# Fitting a nanobody to a ribosomal protein S6–glutamate ligase

How do you cover hydrophobic side chains that sit among glutamates and lysines without stranding those charges away from water? That was the problem at this site on the 30S ribosomal protein S6–L-glutamate ligase from Nitrospirota. All structures and binding effects here were computed, not measured.

Target, possibly a single domain: MTKKVAVLVRDRQHEALRMAVGLTLADNSVSVFVMDTRLASDKNIEMSVETLGDMNAKIYSNNPENKFTQMATEEIAQALTEYDIVIPY

Starting nanobody: EVQLVESGGGLVQPGGSLRLSCAASGFTLSDNFSSWVRQAPGKGLEWIGRIFLRGNTYYNPSLKSLVTISRDNSKNTLYLQMNSLRAEDTATYYCATDAPVRGPDSAVEYWGQGTTVTVSS

Predicted structure:
């Protein structure tokens, strides 16, 4: 059974993205919310983002420095009620 | 192939109402967050609102009382209802849907070609 999972990315970006990738490989519908901070641009993060895209995951952010779909913090709070599981990092 | 086609634009008098449609094909609209956005002549993009997977909506606070976004899942179609139209609502109106992230760059949203609304006497 596919779960709709939200992963909140804050301080522990590498761990959060590894979890998100693992969840998509386990046949879950995953959305990633990059909260407040700029997502680092090292090779491991870039590979995780590419893998998430190949698996049709979505990435959002409330920080305009990130080139993902923008959502205000209040909008993200409402969007999170749409998910079965929310995993903060 | 993913496609979004807006329709329902045209000339409307001030104070009038109009419903725009956005027909989606190549994907299931209710599996994605979707938005309406507009661009008045010579202006930047102005986000109108977003509809979530279960039909809840979040609107631009300055437009909240004037617009309603809805979705008909059986027709795979998104709607924008606009009331009490004013000259400043003259714009090209676009629907957009969140796309999967592709490659190392940010997500690519799918956009329609737009439908033009002119509010004039």

Numbering runs sequentially along each chain, not by an antibody scheme. Each round mutated the template, meaning the best design so far.

## CDR2, the target's acidic helix and the nearby strand

Round 1 changed R to G at position 54 and A to I at position 99. In CDR2, R54 had rested against target E82 and hydrogen-bonded to it through the backbone, while A99 in CDR3 grazed target K58. The predicted effect on binding was essentially nil, so the template stayed. G54 kept the backbone bond and I99 found no steady partner. Neighbouring contacts shifted, but the arginine side chain looked dispensable.

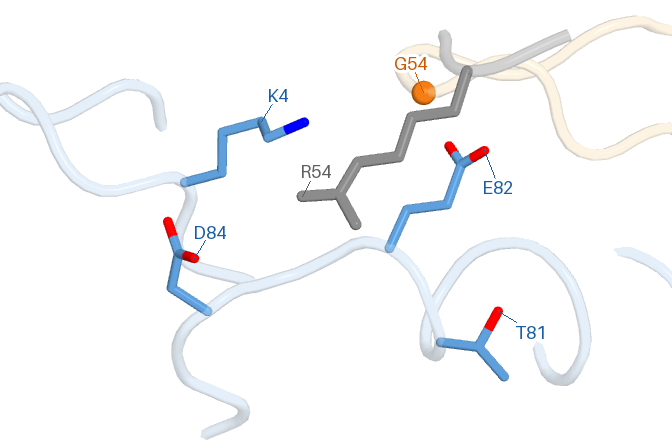
R to G at position 54 near target K4, T81, E82 and D84, with the old side chain gray, the new orange and target residues blue. In every panel, a dashed line is a polar contact in that particular model; some don't hold up in repeat predictions, and the text doesn't count them.

Round 2 paired D to T at position 31 with D to E at position 98. D31 in CDR1 had brushed target K58, whereas D98 lay against target K58 and Y60, hydrogen-bonding to the tyrosine. The variant was predicted to bind less strongly than the template. No reliable pose emerged. Glutamate's extra methylene may have misplaced the carboxylate, though neither mutation was isolated.

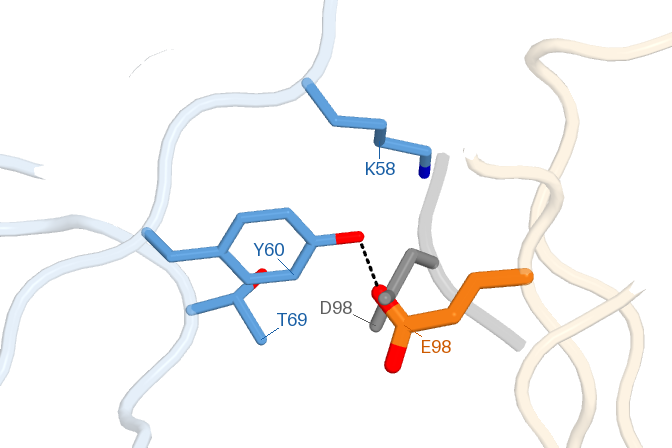
D to E at position 98, with target K58, Y60 and T69.

Round 3 combined R to Y at position 50 with P to Y at position 100. R50 had touched target M71 and formed a salt bridge with target E75, and P100 leaned on target N56. Afterwards, the modelled grip was looser than the template's. The pose was uncertain, leaving both lost charge and added bulk as possible causes.

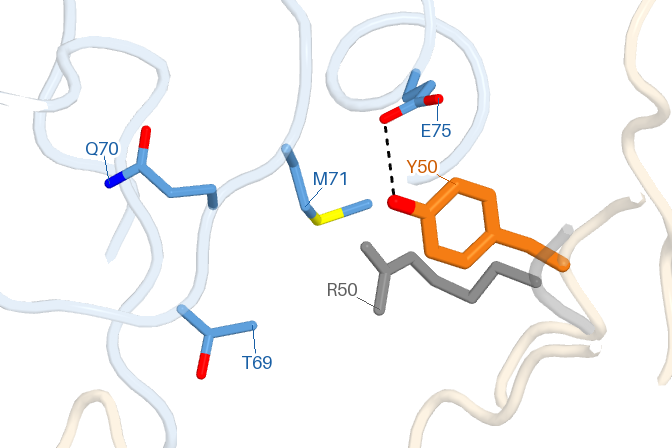
R to Y at position 50, with target M71 and E75.

Round 4 tried F to V at position 52, where the ring had lain across target E75, Q78, A79 and E82. This mutation was expected to weaken binding. The complex could not be placed confidently, but valine was probably too short to cover that stretch of helix.

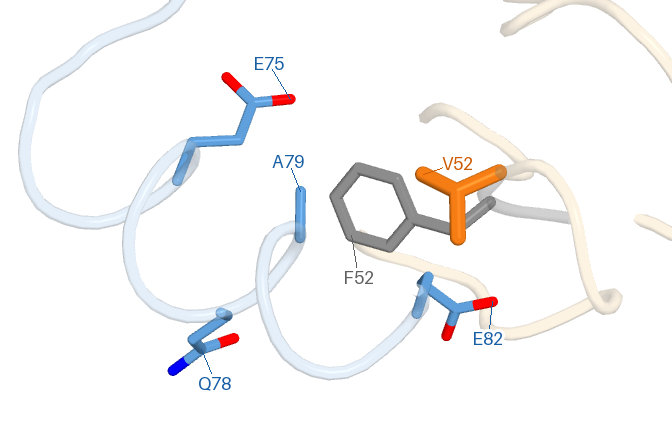
F to V at position 52, with target E75, Q78, A79 and E82.

Round 5 made F to Y at position 52 and R to Y at position 54, replacing that ring and the arginine beside target E82. Relative to the template, predicted binding deteriorated. There was no dependable pose to inspect. Burying a hydroxyl at 52 might have been costly, but either tyrosine could have been responsible.

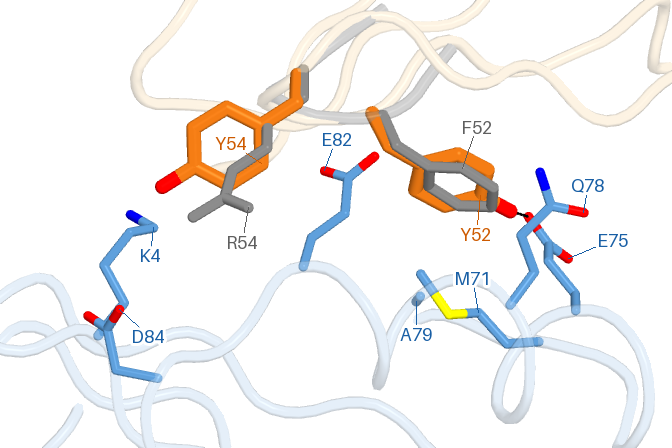
F to Y at position 52 and R to Y at position 54, near target E75, A79 and E82.

## CDR3 beside a target loop

Round 6 changed D to G at position 105, which had no lasting target contact. This did essentially nothing to computed binding and was not kept. G105 skimmed target K67 and F68, and binder P104 met target E46, apparently too little to matter.

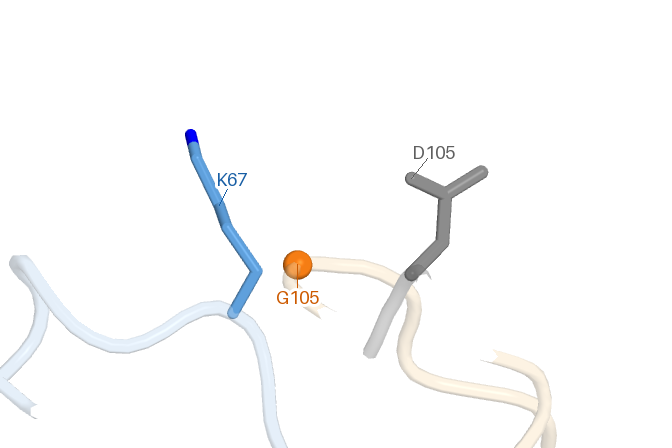
D to G at position 105, with target K67.

Round 7 tried A to G at position 107, which had lightly touched target K67, F68 and T69. The variant was predicted to bind about as strongly as the template, which stayed. G107 still grazed the latter two, suggesting that the methyl contributed little.

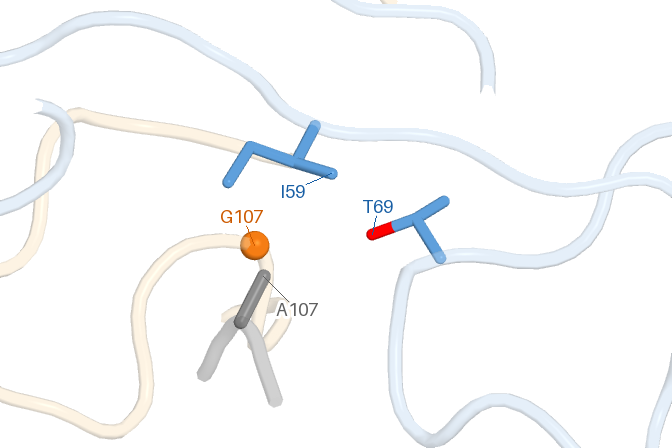
A to G at position 107, with target I59 and T69.

## Along the helix face

Round 8 combined R to Q at position 50 with F to W at position 52, replacing the salt-bridge partner of target E75 and the ring on the helix. After these mutations, the binder was predicted to hold on more loosely. No trustworthy pose resulted. Lost charge pairing or an oversized indole could each have explained it.

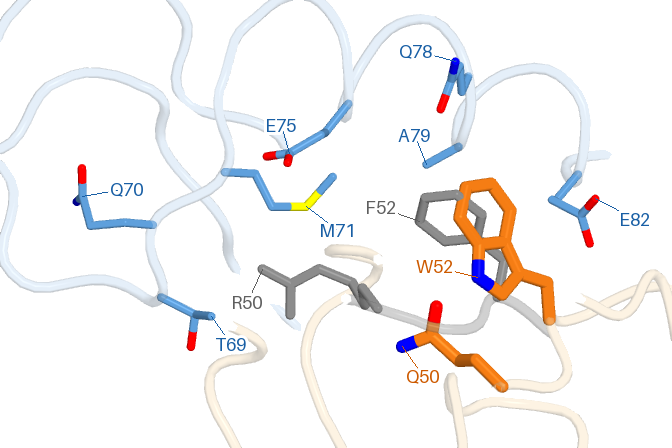
R to Q at position 50 and F to W at position 52, with target M71, E75 and A79.

Round 9 paired F to L at position 52, on the helix, with R to G at position 102, which had brushed target G53 and D54. The pair was expected to leave binding about as it was, and was not adopted. L52 reached target Q78, A79 and E82 but not E75, and nearby packing thinned. Leucine may have partly replaced the ring, although G102 could have masked a cost.

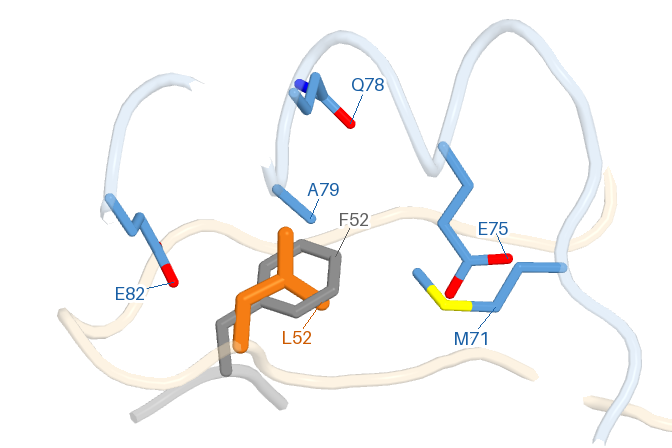
F to L at position 52, with target E75, Q78, A79 and E82.

Round 10 changed L to S at position 53. The leucine had lain against target K4 and E82, with a backbone hydrogen bond to the latter. Predicted binding improved, and this became the template. S53 kept that bond, while binder R54 and D98 gained salt bridges to target D84 and K58, respectively. Binder F33 lost target A79, and binder T57 lost its bond to target Q78. A small polar residue probably suited this charged rim better than a greasy one.

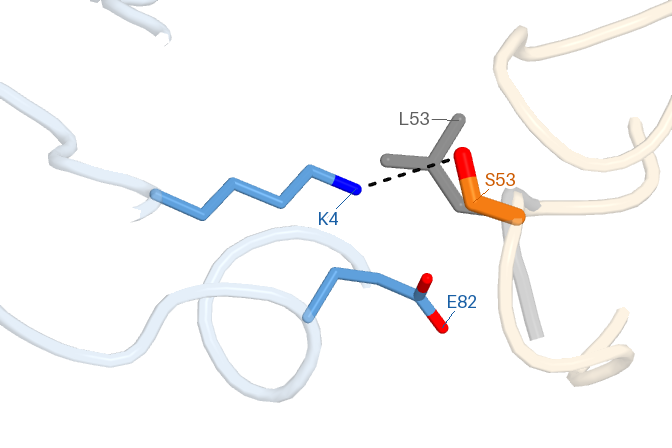
L to S at position 53, with target K4 and E82.

Round 11 tried N to H at position 56, which in this template only skirted target Q78, T81 and E82. The modelled effect was negligible, so asparagine stayed. H56 packed and hydrogen-bonded with target Q78 and E82, but binder F52 lost target E75, perhaps cancelling the gain.

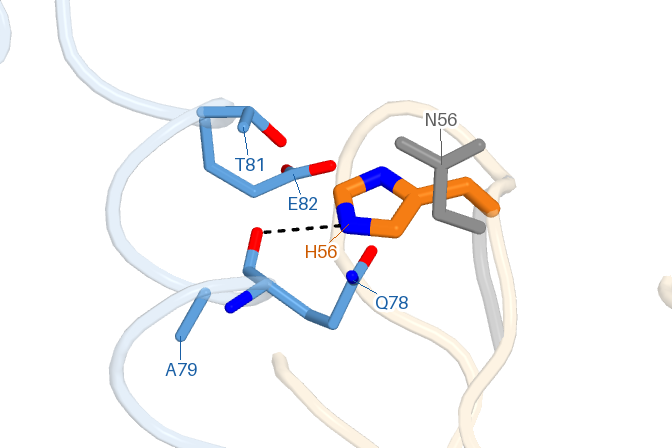
N to H at position 56, with target Q78, T81 and E82.

## The CDR3 tip and the CDR2 loop

Round 12 changed G to I at position 103, which had no steady partner. The variant was computed to bind about as strongly as the template and was set aside. I103 found no partner either, so its bulk presumably went unused. Binder V101 traded packing against target F68 for a backbone bond with target G53.

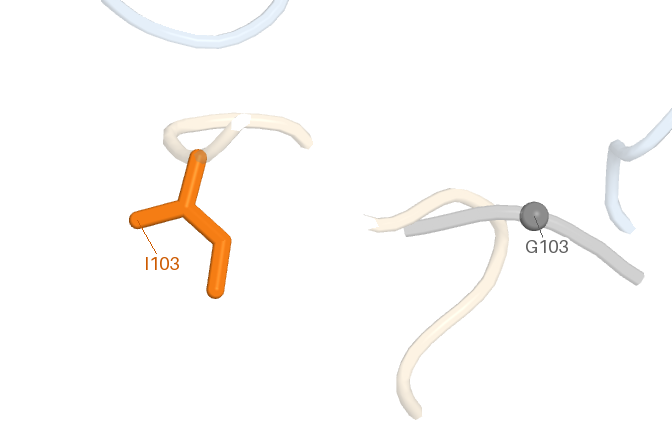
G to I at position 103, with the old binder overlaid on the new pose and no target residue close enough to draw.

Round 13 made F to R at position 52, where the ring still spanned target E75 to E82. Afterwards, the predicted hold was far looser than the template's. No credible pose was found. Despite the flanking glutamates, this spot probably offered mainly nonpolar surface, from target A79 and the carbon stems of its neighbours.

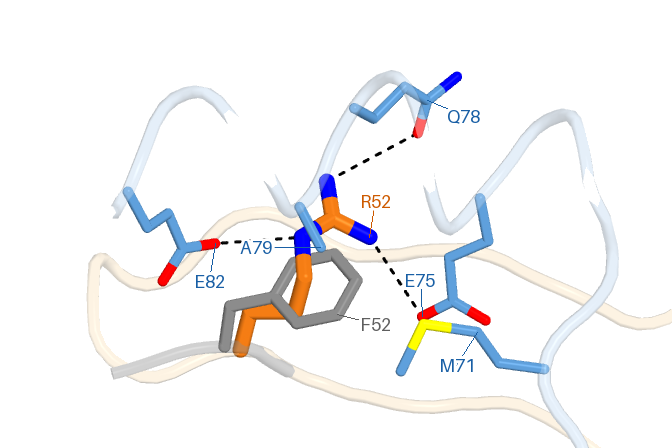
F to R at position 52, with target E75, A79 and E82.

Round 14 tried P to Q at position 104, which had just grazed target F68. This was expected to leave binding much the same, and was not kept. Q104 made no stable contact. Binder A107 and E109 engaged target T69 while binder V101 left target I59 and F68, plausibly an even trade.

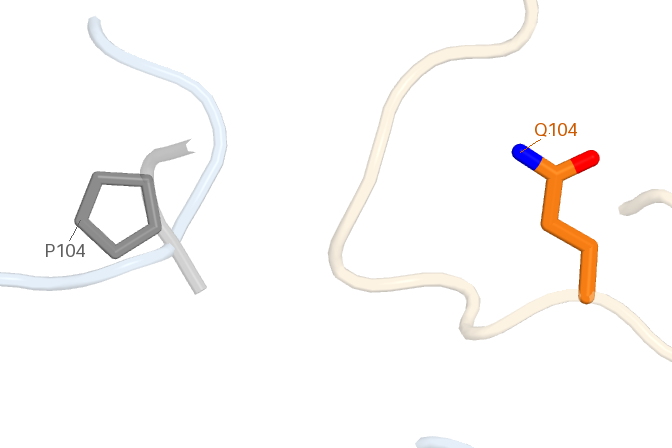
P to Q at position 104, with the old binder overlaid on the new pose and no target residue within drawing range.

Round 15 made F to L at position 52 alone, again replacing the ring on the helix. Relative to the template, computed binding deteriorated. L52 touched only target A79 and E82, although binder F33 regained target A79. Leucine apparently covered too little surface. Round 9 had differed in both template and partner mutation, and either might explain the contrast.

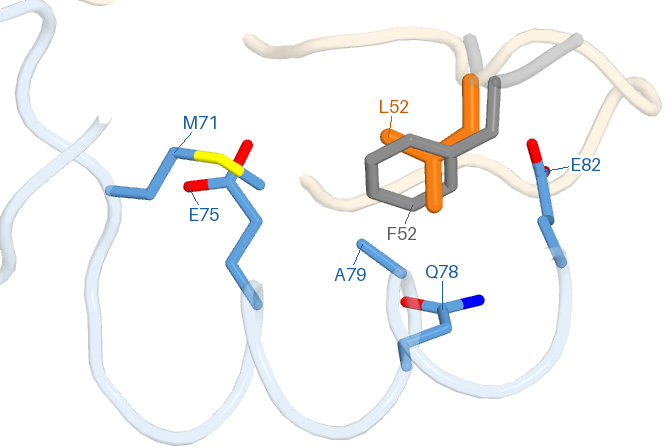
F to L at position 52, near target M71, A79 and E82.

Round 16 combined F to N at position 52, on the helix, with G to L at position 103, which lacked steady contact. The predicted effect was a large reduction in binding. The pose was unresolved. Since 103 had tolerated isoleucine, the small polar residue at 52 was the likelier cause.

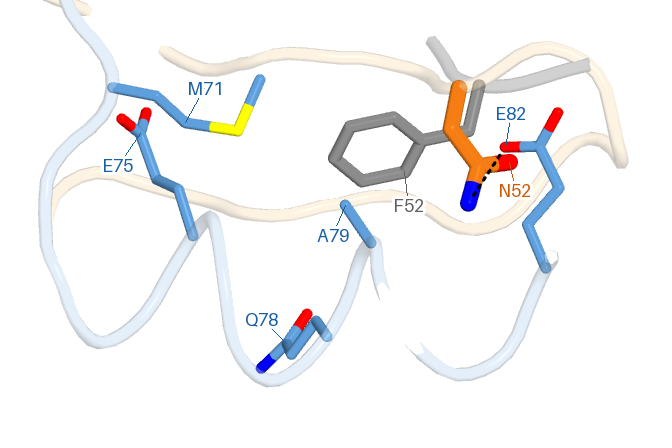
F to N at position 52, with target E75, Q78, A79 and E82.

Round 17 changed P to I at position 104, replacing the proline that brushed target F68. The variant was predicted to bind more strongly and became the template. I104 nestled against target S41, E46, V49 and F68, and binder V101 gained target L52. A branched hydrophobic side chain seemed to fill a patch that glutamine had not engaged.

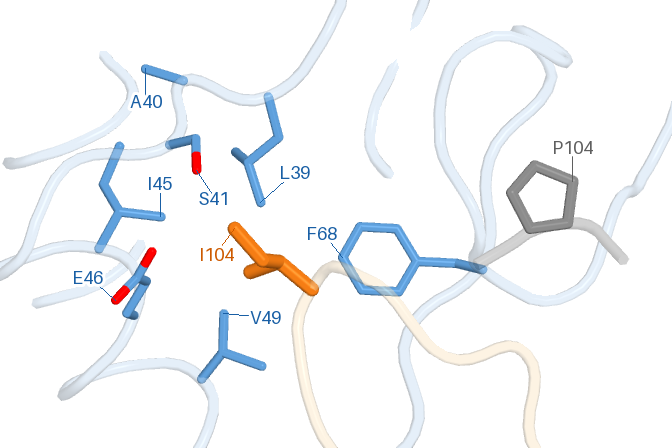
P to I at position 104, with the old binder overlaid on the new pose, near target S41, E46, V49 and F68.

Round 18 paired G to H at position 55 with T to V at position 57. G55 had skimmed target E82, and in this template the T57 backbone again bonded to target Q78. With both mutations, the modelled grip was tighter, and both were kept. H55 had no steady contact, and V57 preserved the backbone bond. Between them, binder N56 gained hydrogen bonds to target Q78 and E82, while binder S53 and R54 lost backbone-mediated bonds to that glutamate. The loop may have settled differently, though neither mutation could be credited alone.

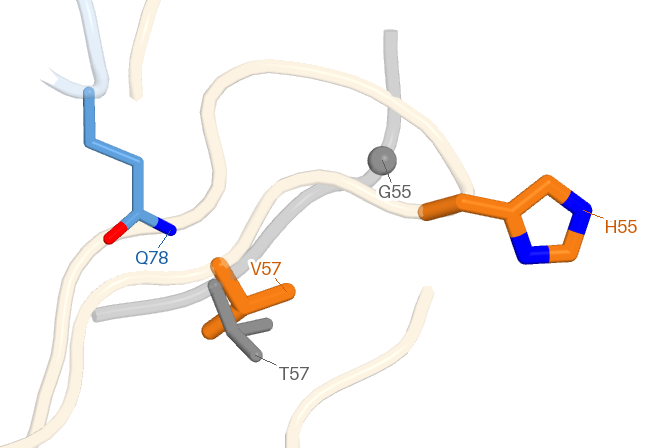
G to H at position 55 and T to V at position 57, with target Q78.

## The whole interface

The best design carried L to S at position 53, G to H at position 55, T to V at position 57 and P to I at position 104. It was predicted to bind far better than the starting nanobody, with a confidently modelled interface.

Final sequence: EVQLVESGGGLVQPGGSLRLSCAASGFTLSDNFSSWVRQAPGKGLEWIGRIFSRHNVYYNPSLKSLVTISRDNSKNTLYLQMNSLRAEDTATYYCATDAPVRGIDSAVEYWGQGTTVTVSS

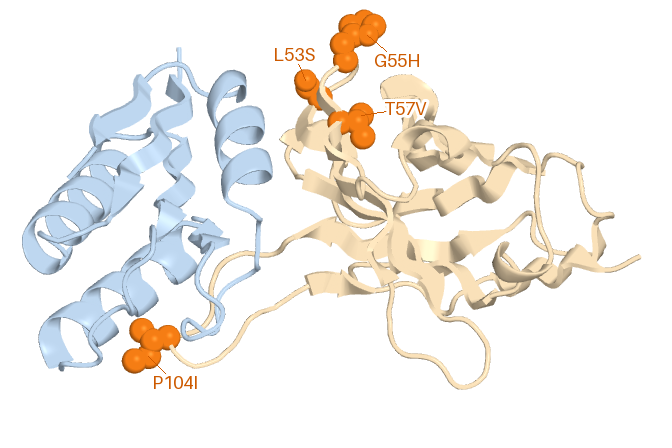
The final complex, with the target pale blue, the binder pale orange and side chains that differ from the start as orange spheres.

On the target's acidic helix, the predictions favored phenylalanine at binder position 52, with serine at 53 and asparagine at 56 supplying hydrogen bonds. They also favored keeping binder R50 opposite target E75 and binder D98 opposite target K58 and Y60, though both were only changed alongside other mutations. Binder aromatics F33, W47 and Y58 added packing but were never varied. In CDR3, the favored design used hydrophobic side chains, with V101 against target V49, L52, I59 and F68, and I104 ending up against target L39, S41 and E46.

The predictions argued against shrinking the ring at 52, and especially against putting a positive charge there just because glutamates were nearby. Adding bulk at 103 or trimming 105 or 107 to glycine offered no predicted benefit.